# Fitting an antibody to a lipocalin-like protein

The surface this antibody covers is a stretch of β-strands and neighboring loops on a lipocalin-like domain-containing protein from Flavobacteriaceae. It mixes hydrophobic side chains with serines and charged residues.

The target sequence: MKKPILFLALASMVAFTNCSKDDDDTDPIVGTWVSESSITPEGGETTTYKDIWIFEEDHTGAYTDTTNGQVNRETDFIWTKTDEGYEVDYAEEGVRNNETFTIGELLGETTLEKGGALIAMKE

The starting antibody Fv: VH: EVQLVQSGAEVKKPGSSVKVSCKASGYTFDRYFIHWVRQAPGQGLEWIGEILTDAGRTNYNQKFKDRATLTVDKSTSTAYMELSSLRSEDTAVYYCARNPFGSFFISIPAIWGQGTLVTVSS VL: DIQMTQSPSSVSASVGDRVTITCKASQGIEYYLAWYQQKPGKSPKLLIYAASNLASGVPSRFSDSGSGTDFTLTISSLQPEDFATYFCQQVDDLPRTFGGGTKVEIK

Antibody residues carry a VH or VL label, and numbering is sequential along each chain. Each variant is built on the current lead, the best design so far, and compared with it. All structures and effects here are a model's predictions, plausible but untested by experiment.

## VH R57Y

VH R57Y is predicted to diminish binding sharply. The original CDR-H2 arginine forms a salt bridge with target E113, hydrogen-bonds to the G116 backbone and rests against L118. Tyrosine lacks the positive charge, which may be why the model cannot place this variant reliably.

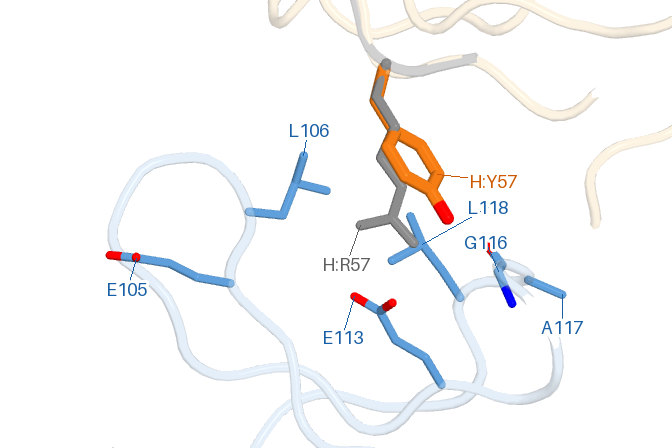
VH R57Y overlaid on the earlier pose near target E113, G116 and L118, with the old side chain gray, the new one orange and target residues blue. The close-ups each come from a single predicted structure, whose polar contacts are dashed; only those that persist from model to model count as bonds in the text.

## VH Y32I + VH F105L

A large drop in predicted binding follows VH Y32I + VH F105L. VH Y32 has no stable target contact, whereas VH F105 lies against target S35 and L118 through M121. No convincing pose emerges. Leucine may be too small for that patch, though either replacement could be responsible.

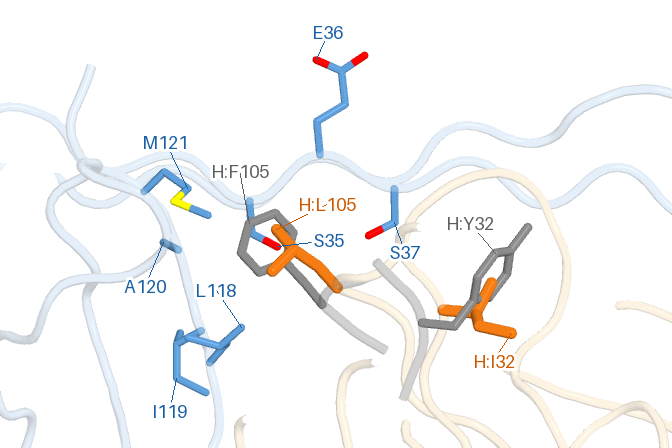
VH F105L and VH Y32I, with target S35 and L118 through M121.

## VH F101L + VL Y31T

VH F101L + VL Y31T is expected to diminish binding greatly. Beforehand, VH F101 only grazes target S38, and VL Y31 leans on target R73. With both rings replaced by smaller side chains, the antibody's placement becomes uncertain, so the new contacts are unknown.

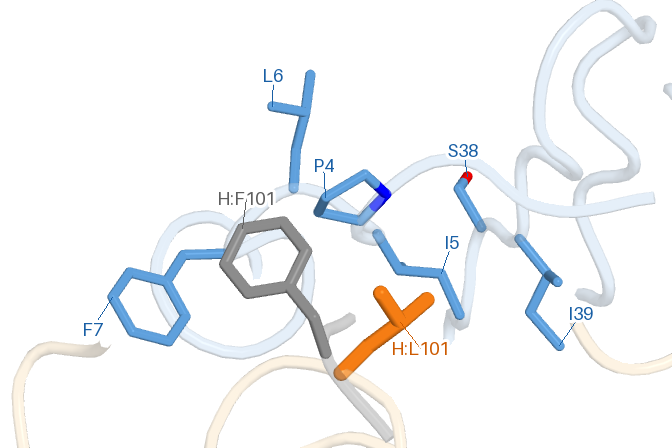
VH F101L overlaid on the earlier pose near target S38 and I39.

## VL Y49E

With VL Y49E, predicted binding falls steeply and no dependable pose remains. This framework tyrosine sits against target I39, and a charged glutamate is probably a poor partner for that hydrophobic side chain.

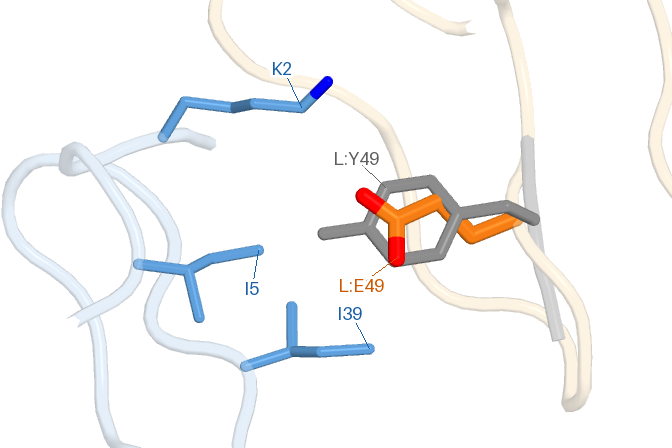
VL Y49E overlaid on the earlier pose near target I39.

## VL E30D + VL V91Y

VL E30D + VL V91Y is predicted to boost binding strongly and becomes the current lead. VL E30 forms a salt bridge with target R96 but also lies near the negative D65. The shorter aspartate only brushes R96 and N97, perhaps easing that repulsion. Nearby, VL Y32 switches its hydrogen bond from target D51 to R96.

VL position 91 has no steady target contact before or after, though tyrosine could help indirectly. Neither replacement can take sole credit.

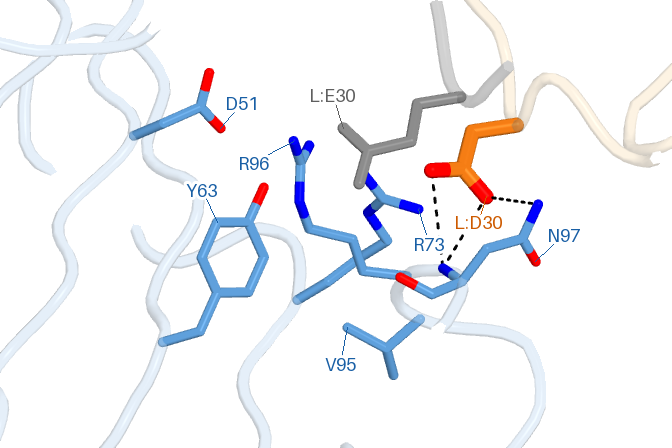
VL E30D with target D51, R96 and N97.

## VH D54S + VL S56K

The model expects VH D54S + VL S56K to diminish binding. Serine gives up most of the aspartate's contact with target L107, while lysine makes fuller contact with target E42. The loss may outweigh the gain.

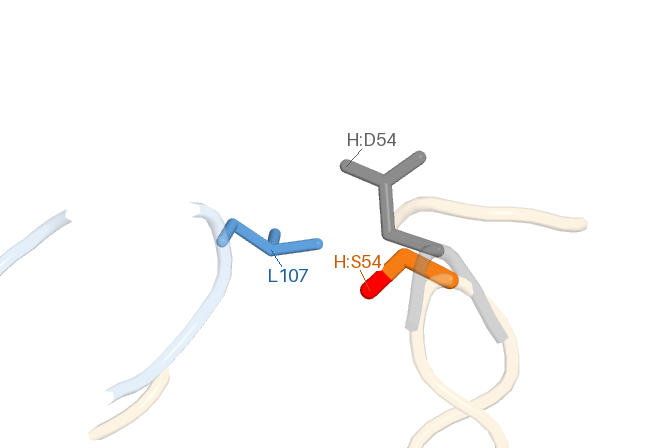
VH D54S beside target L107.

## VL N53S + VL L94D

Predicted binding is greatly diminished by VL N53S + VL L94D. Serine keeps the hydrogen bond to target Y49 but loses contact with I39. Aspartate scarcely reaches target G116 and A117, where leucine fits closely, and these residues offer no charge to pair with it. VH N59 also loses its hydrogen bond to target G116.

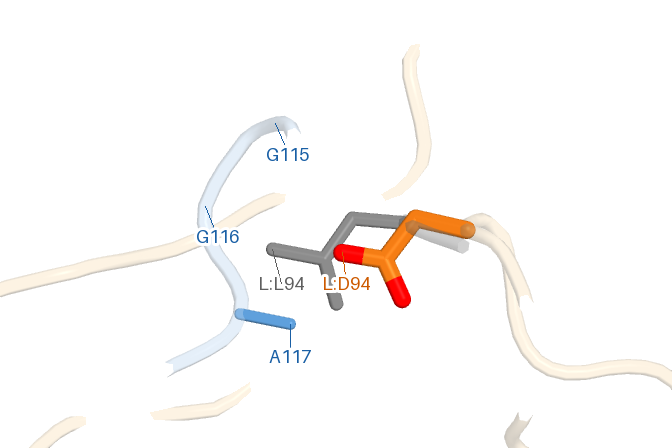
VL L94D with target G116 and A117.

## VH F105Y + VL Y31Q

VH F105Y + VL Y31Q is predicted to diminish binding. The new tyrosine keeps the phenylalanine's contacts and adds target E36, but glutamine loses touch with target R73. Hydrogen bonds from VH G102 and VH S103 to the target backbone also disappear, suggesting that CDR-H3 sits less well against the strand.

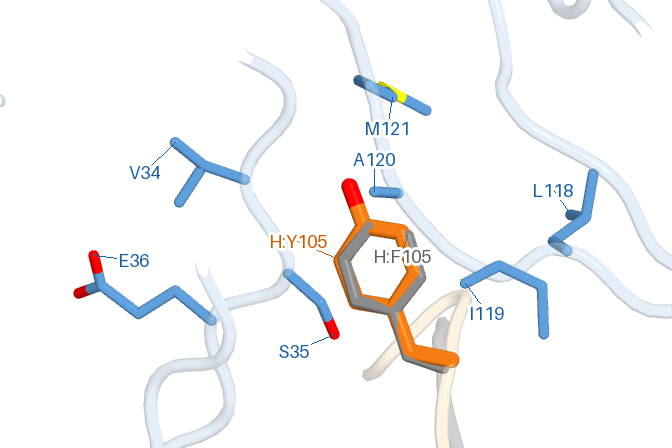
VH F105Y with target S35, E36 and L118 through M121.

## VH S103Q + VL L94W

Combining VH S103Q + VL L94W diminishes computed binding. Glutamine trades the serine's hydrogen bonds with target E36 and S37 for one to the S38 backbone. Tryptophan contacts target A117 and I119 instead of G116 and A117. The pose shifts, possibly to accommodate the extra bulk, and VH G102 loses its backbone bond to target S38.

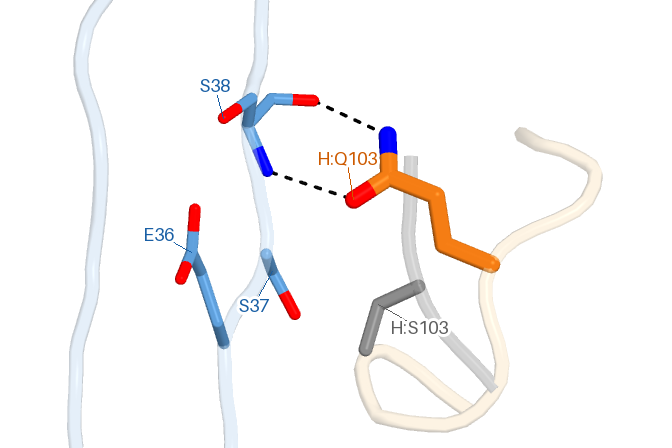
VH S103Q with target E36, S37 and S38.

## VH G102D

On its own, VH G102D is predicted to boost binding, and it joins the current lead. The backbone hydrogen bond to target S38 persists, while VH P100 and VH F101 settle against target I39, although hydrogen bonds to target E36 and Y49 are lost. The new side chain adds no contact itself, so replacing a flexible glycine may help by steadying the loop.

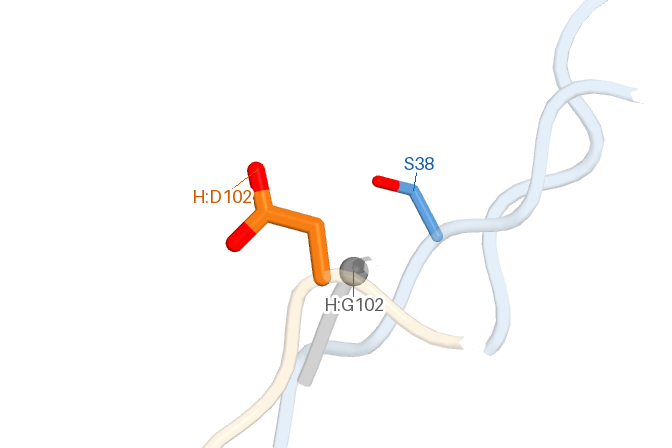
VH G102D beside target S38.

## VH R57G + VH F104Y

For VH R57G + VH F104Y, the prediction is a large loss of binding. Glycine forfeits all the arginine's contacts, including the salt bridge with target E113. Tyrosine keeps the phenylalanine's contact with target M121 and adds L106 and L107, but apparently cannot compensate.

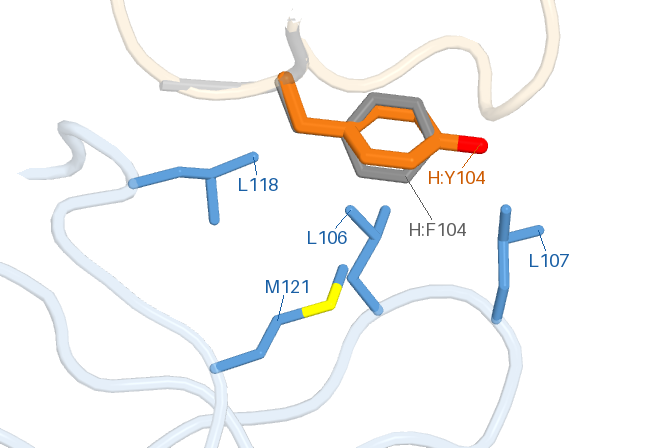
VH F104Y with target L106, L107 and M121.

## VH D102N + VL Y31R

VH D102N + VL Y31R leaves predicted binding about the same, so the current lead stays. Asparagine preserves the backbone bond to target S38, hinting that charge is not essential here. Arginine keeps the tyrosine's contact with target R73 and gains a salt bridge with D65, perhaps offset by repulsion from R73 and R96.

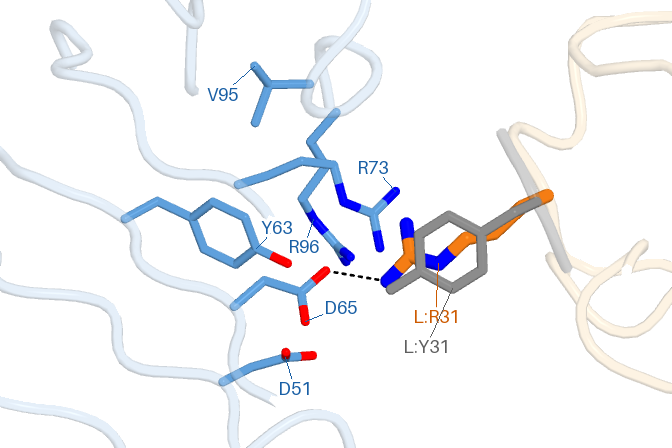
VL Y31R with target D65, R73 and R96.

## VL N53I + VL S56V

Binding is expected to hold steady with VL N53I + VL S56V, and the pair is not kept. Isoleucine makes firmer contact with target Y49, and valine meets target P41 just as serine does. Lost contacts between target I39 and both VH P100 and VL Y49 may cancel any benefit.

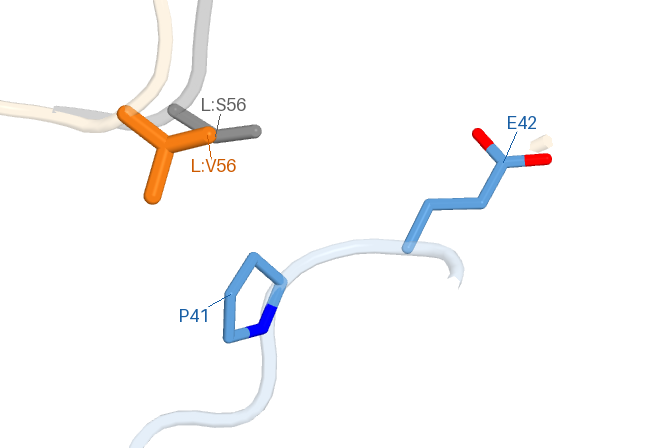
VL S56V with target P41 and E42.

## VL I29Q + VL Y31V

VL I29Q + VL Y31V diminishes modelled binding. VL Q29 hydrogen-bonds through its backbone to target N97, which the isoleucine only skims, but VL D30 loses its own bonds to N97. Valine also gives up the contact with target R73, plausibly because it is too short.

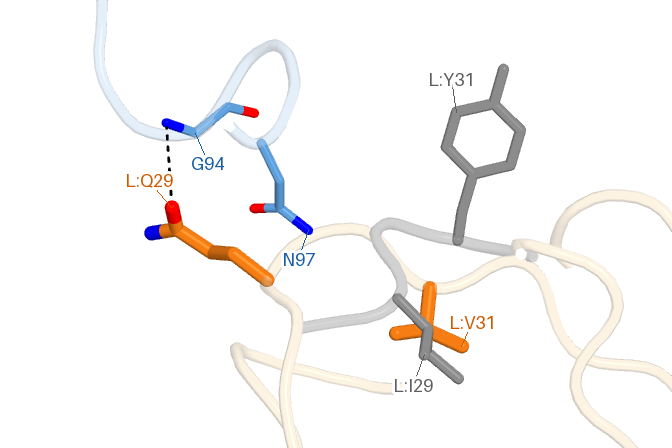
VL I29Q and VL Y31V near target G94 and N97, with the old antibody overlaid on the new pose.

## VH R57F + VH I106L

The variant VH R57F + VH I106L is predicted to diminish binding severely. The pose shifts: phenylalanine lies against target I39 and P41 rather than the arginine's partners, and VH position 106 leaves target S37 for a glancing contact with A117. Losing the arginine's polar anchor is again a likely cause.

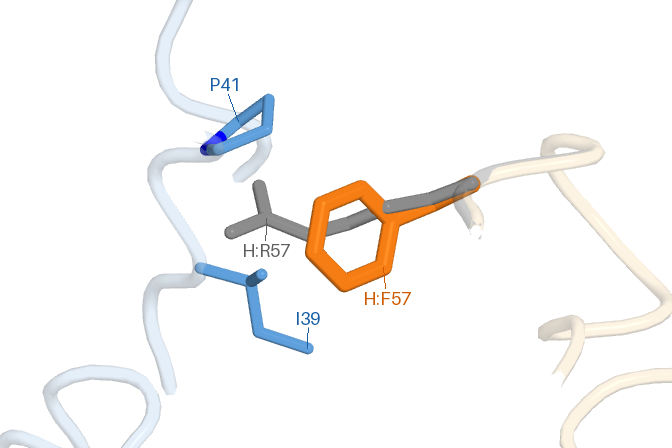
VH R57F near target I39 and P41, with the old antibody overlaid on the new pose.

## VH P100L + VH F104I

A boost in predicted binding comes with VH P100L + VH F104I, and both are kept. Leucine retains the proline's contact with target I39, while isoleucine keeps target M121 and adds L118. These aliphatic side chains may fit the hydrophobic surface better, though their separate contributions are unknown.

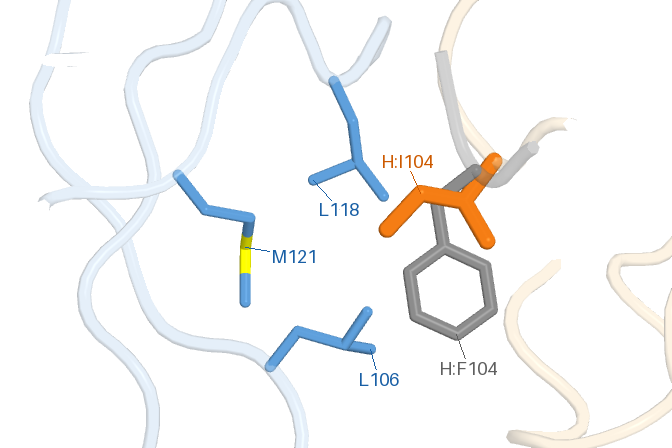
VH F104I with target L106, L118 and M121.

## What this target wants

The best design carries VL E30D + VL V91Y + VH G102D + VH P100L + VH F104I and is predicted to bind far better than the start.

Its sequence: VH: EVQLVQSGAEVKKPGSSVKVSCKASGYTFDRYFIHWVRQAPGQGLEWIGEILTDAGRTNYNQKFKDRATLTVDKSTSTAYMELSSLRSEDTAVYYCARNLFDSIFISIPAIWGQGTLVTVSS VL: DIQMTQSPSSVSASVGDRVTITCKASQGIDYYLAWYQQKPGKSPKLLIYAASNLASGVPSRFSDSGSGTDFTLTISSLQPEDFATYFCQQYDDLPRTFGGGTKVEIK

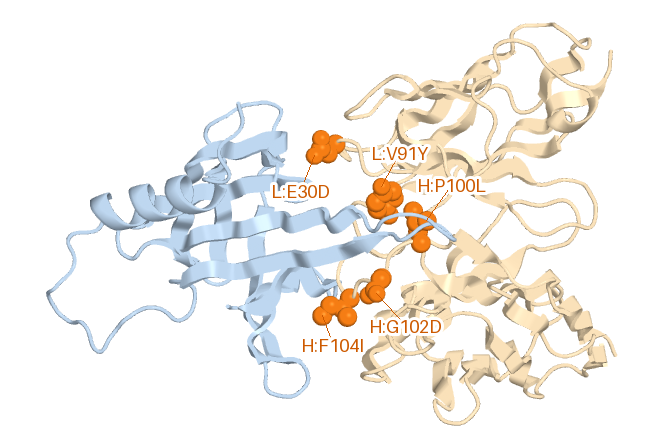
The final complex, with the target pale blue, the antibody pale orange and side chains that differ from the start as orange spheres.

The predictions favor an interface centered on CDR-H3. Hydrophobic residues at VH 100 and 101 cover target I39, while VH I104 and VH F105 cover the patch from target L118 to M121. Between them, aspartate or perhaps asparagine at VH 102 keeps a backbone bond to target S38, and a small serine at VH 103 bonds to target S37.

Around this core, the model prefers arginine at VH 57 facing target E113, tyrosine at VL 49 against target I39, leucine at VL 94, and a side chain at VL 31 that reaches target R73. The clearest things to avoid are removing VH R57 and placing a negative charge at VL 49. Paired replacements argue more tentatively against charge or bulk at VL 94, and against an acid at VL 30 long enough to approach target D65.